# Fitting a Nanobody to Flavodoxin

How can a binder meet aromatic rings, exposed backbone and acidic side chains on one small surface? This site on flavodoxin, built mostly from loops, presents all three, so a nanobody must cover nonpolar atoms while leaving polar groups with partners. All structures and outcomes here are computed predictions, and none comes from an experiment.

Target sequence: MSKVAVVFWSASGNTAAMATAIGDAAASNGAEVEYLAPADFSSAKVGDYDAIAFGCPAMGAEVLEEVEFEPMFTEVEGSLKGKKIGLFGSYGWGDGQWMRDWQERAIASGANLVMDGVMANYTPDETALGECASLGAALAQ

Starting nanobody: QLQLVESGGGLVQAGGSMRLSCAASRNSSNYVYGWHRQAPGKQRELVAKIARDKTDYADSVKGRFTISRDNTKNTVYLQMNSLKVEDTAVYYCAAGLFDDYWLYWGQGTQVTVSS

Computed backbone of the complex, before any changes:
């Protein structure tokens, strides 16, 4: 049984809805799923999971959330070499630049990014939630 | 724990100009900053927002209002020109996410436009 962590930050609830869709799909594919806030995740925990989904919405400067998420990701990214991961989050009036930059950063860390980062414009629609389910299934493999 | 403090409001005659300031308690370009206003008996409405190099405005103020940011002073401005009586409102500064979710709010500053 694979073990999947879903590590995310959400304020409006849009990224949290994506996290649920990812976790539900991973569980439906036989994974043990754990949901964690950024404060509860660290490089020491990376090895506890077969795959990790990281979720963070777009912030105003097209970057990760600065108080909780970015410090966690900076601390763990040196431990992601070869690790199966996925990225997800919601955005709004931007164009997804935060996710493109985040993917480049994750790839540079040596992580095994299982698919392009999953984005939802504002409230996730059926298409975005379907992509979340695809990500969850991929992480459970 | 971002605190926002508005200043610069007051009484101005129609056709006049006024600049509002929003001082942020720390340097953070991570957020979208926005000015909202609430006129008596009306719902609060977004007037202008700024994120890095993007700005957007309500139709009712386009061409008259300009939002800007001075990162060296941690301050967001709203320059209001050609003021109308219907611009009378309490103006609030807010900081939030790209999806228009506003996490932090100032206390508001009154702008009164007299004819």
């Amino acid at each position: 049984m694979s073990k999947v962590a879903v590590v995310f930050w959400s304020a409006s609830g849009n990224t949290a809805a994506m996290a649920t869709a990812i976790g539900d799909a991973a569980a439906s594919n036989g994974a043990e799923v754990e949901y964690l806030a950024p404060a509860d995740f660290s490089s020491a925990k990376v090895g506890d999971y077969d795959a990790i989904a990281f979720g963070c919405p777009a912030m105003g400067a097209e970057v990760l959330e600065e108080v909780e998420f970015e410090p966690m990701f900076t601390e763990v990214e040196g431990s992601l070499k070869g690790k199966k991961i996925g990225l997800f989050g919601s955005y709004g009036w931007g164009d997804g630049q935060w996710m493109r930059d985040w993917q480049e950063r994750a790839i540079a860390s040596g992580a095994n990014l299982v698919m392009d980062g999953v984005m939802a414009n504002y409230t996730p629609d059926e298409t975005a939630l379907g992509e979340c389910a695809s990500l969850g299934a991929a992480l459970a493999q | 724990q971002l605190q926002l403090v508005e200043s610069g409001g007051g009484l101005v005659q129609a056709g006049g100009s006024m600049r509002l300031s929003c001082a942020a308690s720390r340097n953070s370009s991570n957020y979208v900053y926005g000015w909202h206003r609430q006129a008596p008996g009306k719902q609060r409405e977004l007037v202008a927002k700024i994120a890095r190099d993007k700005t957007d405005y309500a139709d009712s103020v386009k061409g008259r209002f300009t939002i800007s940011r001075d990162n060296t002073k941690n301050t967001v401005y709203l320059q209001m020109n050609s003021l109308k009586v219907e611009d009378t409102a309490v103006y609030y500064c807010a900081a939030g996410l790209f999806d228009d979710y506003w996490l932090y709010w100032g206390q508001g500053t009154q702008v009164t436009v007299s004819s």

Residues are numbered sequentially along each chain, without an antibody numbering scheme. The nanobody's binding loops are CDR1, CDR2 and CDR3. Each step makes one or more swaps in the parent, the best design so far.

## Step 1: F98I

Problem: Can isoleucine replace phenylalanine in the binder's CDR3?

Solution: F98I is predicted to be very harmful. F98 lies against target A58, M59, G60, E62, W93 and G94, and its backbone hydrogen-bonds to W93. The variant has no reliable pose, perhaps because a shorter, branched side chain fits this space poorly.

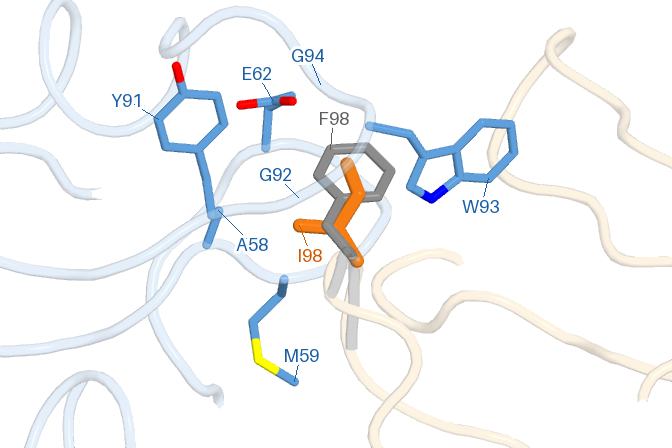
F98I near target M59 and W93, with the old side chain gray, the new one orange and target residues blue. Only one of the repeated predictions is pictured each time, with dashes for its possible hydrogen bonds; a bond that most other predictions lack is treated as absent in the text.

## Step 2: S28R

Problem: What happens when a small CDR1 serine becomes a long, positive arginine?

Solution: S28R is expected to hurt badly. S28 hydrogen-bonds to target E66. Arginine could in principle pair with that acid, but no dependable complex emerges, so its bulk may outweigh its charge.

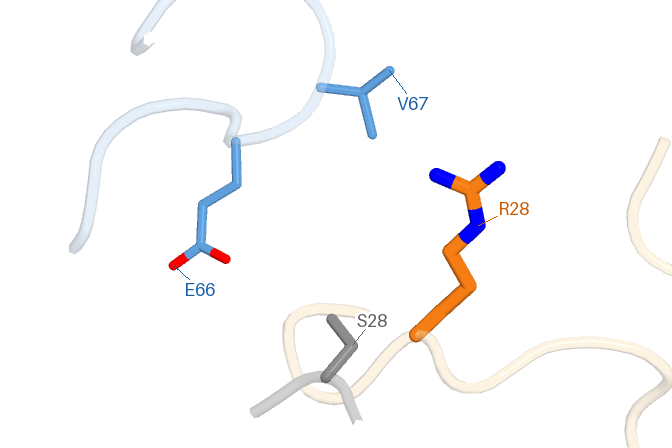
S28R beside target E66 and V67.

## Step 3: Y31K

Problem: How does lysine compare with tyrosine in CDR1?

Solution: The Y31K variant is predicted to bind far worse and cannot be placed with confidence. Y31 rests on target M59, and a broad ring probably suits that nonpolar neighbor better than a charged chain does.

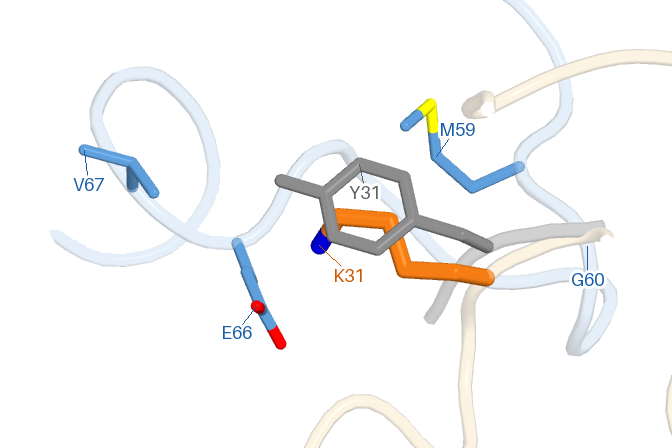
Y31K overlaid on the parent's pose, near target M59 and E66.

## Step 4: N30D

Problem: What follows from turning a CDR1 amide into an acid of similar shape?

Solution: N30D is predicted to be helpful and joins the parent. Backbone hydrogen bonds to target G60 and A61 persist, while contact with target V63 replaces packing on M59 and a bond to the L64 backbone. The new charge sits near the like charge of target E66, so the contacts do not readily explain the gain.

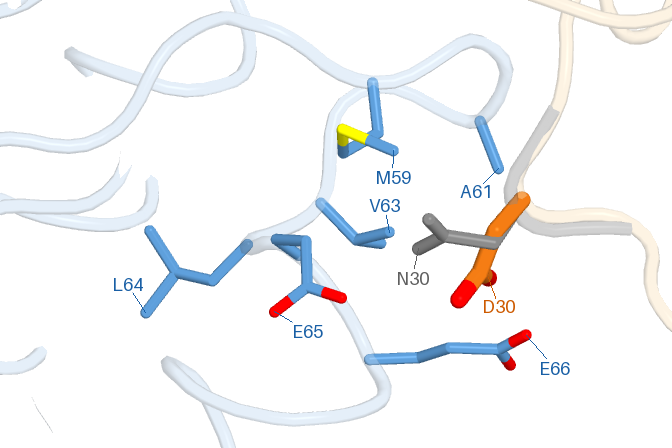
N30D among target M59, A61, V63 and E66.

## Step 5: F98I

Problem: With binder D30 in place, how does isoleucine fare at position 98?

Solution: F98I is expected to hurt, though less than before. I98 keeps the backbone-to-backbone bond with target W93 and reaches Y91, but loses M59, E62 and the other bond to W93. New contacts elsewhere, including binder Y31 with target E66, apparently do not compensate.

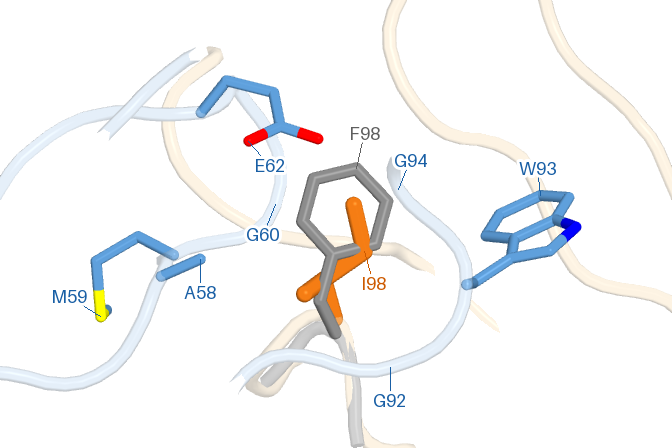
F98I among target A58, M59, E62 and W93.

## Step 6: D30Y+D99S

Problem: What if aspartates in CDR1 and CDR3 become tyrosine and serine?

Solution: D30Y+D99S is predicted to destabilize the complex greatly, leaving no trustworthy pose. In the parent, D30 sits against target V63 and E66, while D99 hydrogen-bonds to target S12 and N14 and touches Y122. Tyrosine might crowd its site and serine might fall short, but their effects cannot be separated.

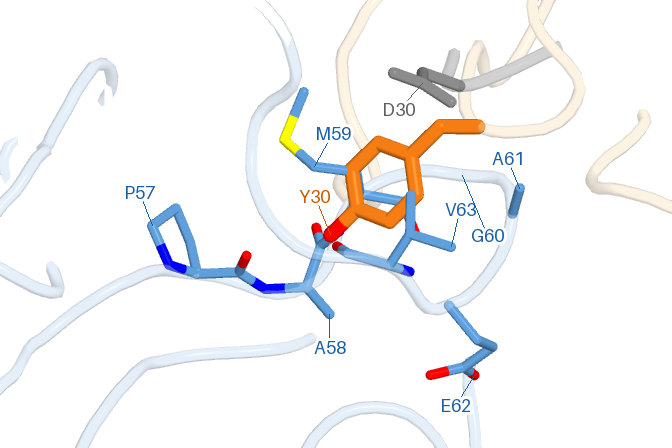
D30Y overlaid on the parent's pose, near target G60, A61 and V63.

## Step 7: F98M

Problem: Does methionine suit the place of the CDR3 phenylalanine?

Solution: F98M is predicted to stabilize the complex and is carried forward with N30D. M98 still packs against target A58, M59, G60 and W93, and its backbone now bonds to A58 as well as W93. A flexible, unbranched chain may let the loop settle in a way that phenylalanine and isoleucine do not.

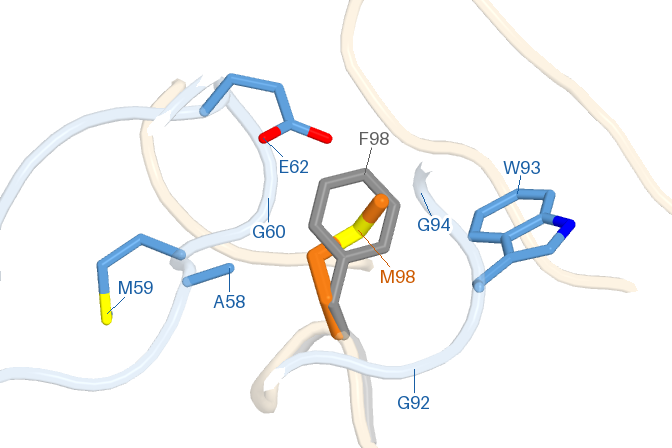
F98M among target A58, M59, G60 and W93.

## Step 8: D99L

Problem: Can nonpolar leucine stand in for a similarly shaped CDR3 aspartate?

Solution: D99L is predicted to be very harmful, and no convincing pose is found. Leucine's side chain cannot accept hydrogen bonds from target S12 and N14, which suggests that shape alone is insufficient here.

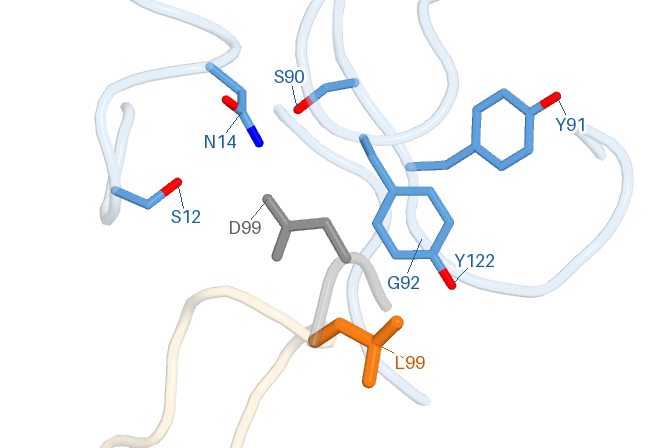
D99L near target S12, N14 and Y122.

## Step 9: K54R

Problem: Does it matter which positive residue occupies position 54 in CDR2?

Solution: K54R is predicted to be harmless but no better, so the parent keeps lysine. Both side chains lie against target W93. Arginine lacks lysine's hydrogen bond to that residue's backbone, implying that the bond adds little.

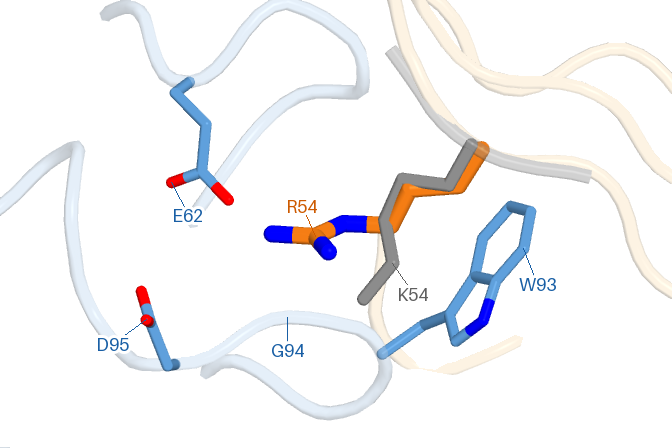
K54R beside target W93, G94 and D95.

## Step 10: V32Q+I50V

Problem: What comes of a polar glutamine in CDR1 together with a smaller valine in CDR2?

Solution: The V32Q+I50V variant is predicted to bind worse. Q32 hydrogen-bonds to target W93 where V32 packed against it, and binder position 50 only grazes W93 either way. Nonpolar cover may be worth more than the new bond, although neither swap is tested alone.

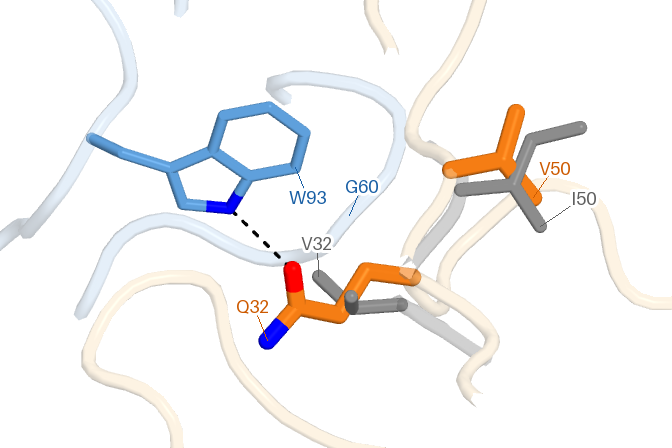
V32Q+I50V near target G60 and W93.

## Step 11: D30N

Problem: Now that the binder carries M98, what does restoring asparagine at position 30 do?

Solution: D30N is expected to make little difference, and the parent keeps D30. Asparagine preserves the backbone bonds to target G60 and A61 and replaces the like-charge encounter with E66 by a hydrogen bond. Aspartate's earlier advantage seems to depend on the surrounding sequence.

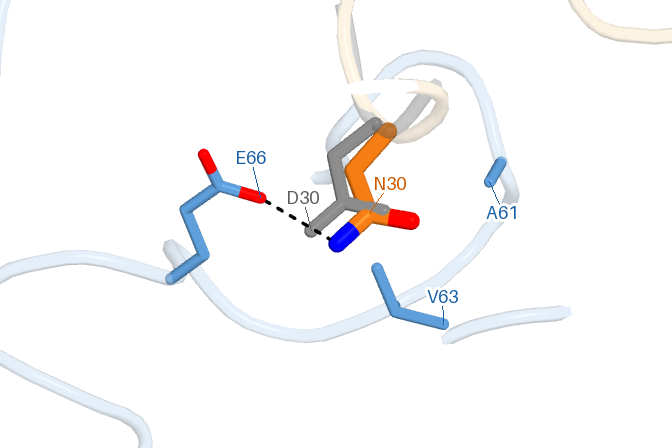
D30N beside target A61, V63 and E66.

## Step 12: M98Y+D99I

Problem: How does CDR3 respond to tyrosine and isoleucine side by side?

Solution: M98Y+D99I is expected to hurt severely, and the variant's placement is uncertain. Binder M98 had nestled against target A58 and W93, and D99 had bonded to target S12 and N14. Step 8 suggests that losing the aspartate could suffice, leaving tyrosine's share unknown.

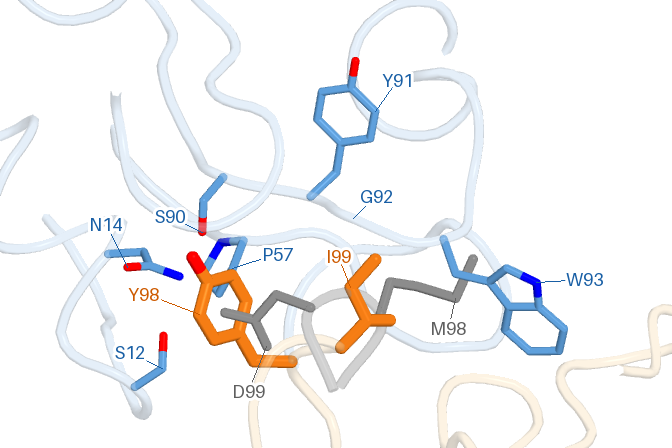
M98Y+D99I overlaid on the parent's pose, near target S12, N14 and W93.

## Step 13: D100S

Problem: What if the next CDR3 aspartate becomes serine?

Solution: D100S is predicted to destabilize the complex sharply, with no reliable pose. D100 only brushes target Y122, so its contacts do not explain the result. It may help shape the binder's loop.

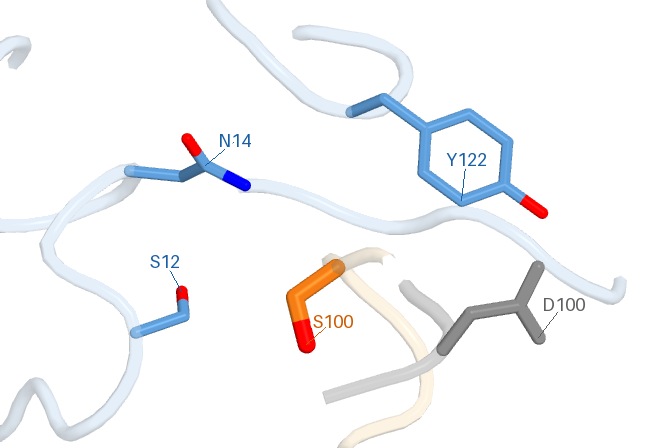
D100S near target S12, N14 and Y122.

## Step 14: D30N+Y33M

Problem: What happens in CDR1 when asparagine returns and a nearby tyrosine becomes methionine?

Solution: D30N+Y33M is expected to help, and both swaps enter the parent. N30 hydrogen-bonds to target E66 and adds packing on M59 and A61. Binder L103 gains target W9, while binder S28, M98 and D99 lose target E66, M59 and Y122, respectively. Since D30N alone was neutral, Y33M probably contributes, by itself or through the pairing. Any such effect looks indirect, as neither residue at binder position 33 steadily touches the target.

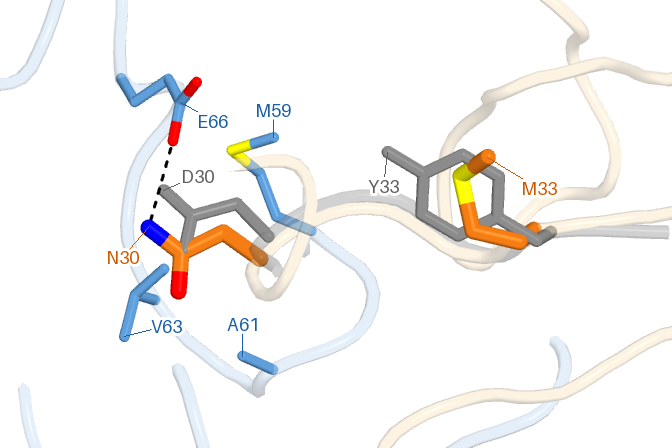
D30N+Y33M with target M59, A61, V63 and E66.

## Step 15: N30Y+K49T

Problem: How does a larger CDR1 residue combine with a shorter CDR2 residue?

Solution: The N30Y+K49T variant is predicted to bind far worse. Y30 keeps the backbone bonds but loses the hydrogen bond to target E66 and the packing on M59, A61 and V63. T49 still touches target W93, yet binder K54 loses its bond to that residue and binder D56 its packing. Either swap could be responsible.

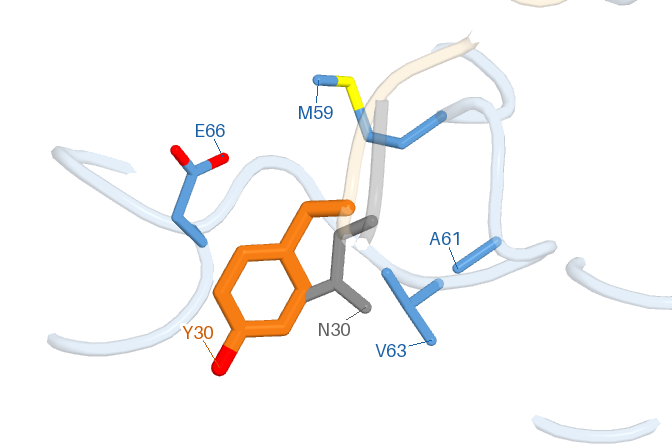
N30Y among target M59, A61, V63 and E66.

## Step 16: I50L

Problem: Does moving a side-chain branch in CDR2 change anything?

Solution: I50L is predicted to be harmless, without a gain, and the parent stands. Both isomers barely reach target W93, which may explain the tolerance. A new contact between binder Q1 and target V67 brings no evident benefit.

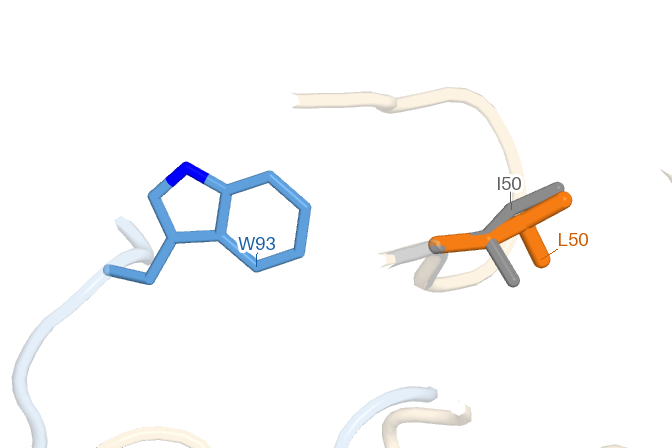
I50L near target W93.

## What this target wants from a binder

The best design comes from step 14. It carries Y33M+F98M, with position 30 back at asparagine, and is predicted to bind far better than the start.

Final nanobody: QLQLVESGGGLVQAGGSMRLSCAASRNSSNYVMGWHRQAPGKQRELVAKIARDKTDYADSVKGRFTISRDNTKNTVYLQMNSLKVEDTAVYYCAAGLMDDYWLYWGQGTQVTVSS

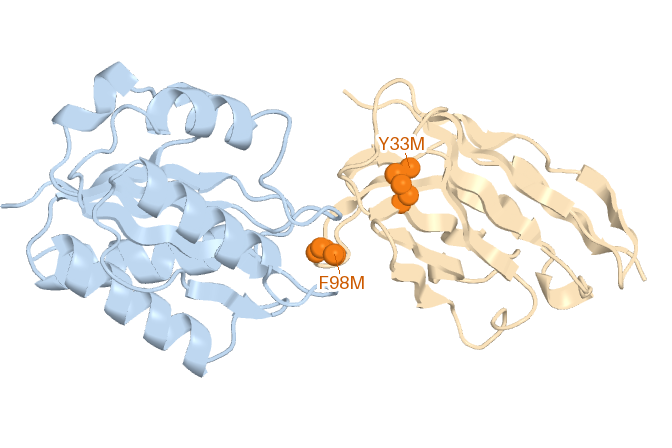
The final complex, with flavodoxin pale blue, the nanobody pale orange and the Y33M+F98M side chains as orange spheres.

In CDR3, the predictions favor flexible methionine at binder position 98, where the backbone bonds to target A58 and W93. They favor aspartate at 99 to meet target S12 and N14, and aspartate at 100 despite its slight contact.

In CDR1, they favor small serine at 28, compact asparagine or aspartate at 30 beside target G60 and A61, and tyrosine at 31 against target M59. Methionine is preferred at 33, at least alongside N30. Binder R26 forms a salt bridge with target E66, though it is never varied. Binder V32, K49, A51, K54 and D56 surround target W93, with conservative swaps tolerated at binder positions 50 and 54.

The predictions disfavor a binder with isoleucine at 98, leucine at 99, serine at 100, or long positive side chains at 28 and 31, even with a target acid nearby. Tyrosine at 30 and glutamine at 32 also look best avoided, although that evidence comes only from paired swaps.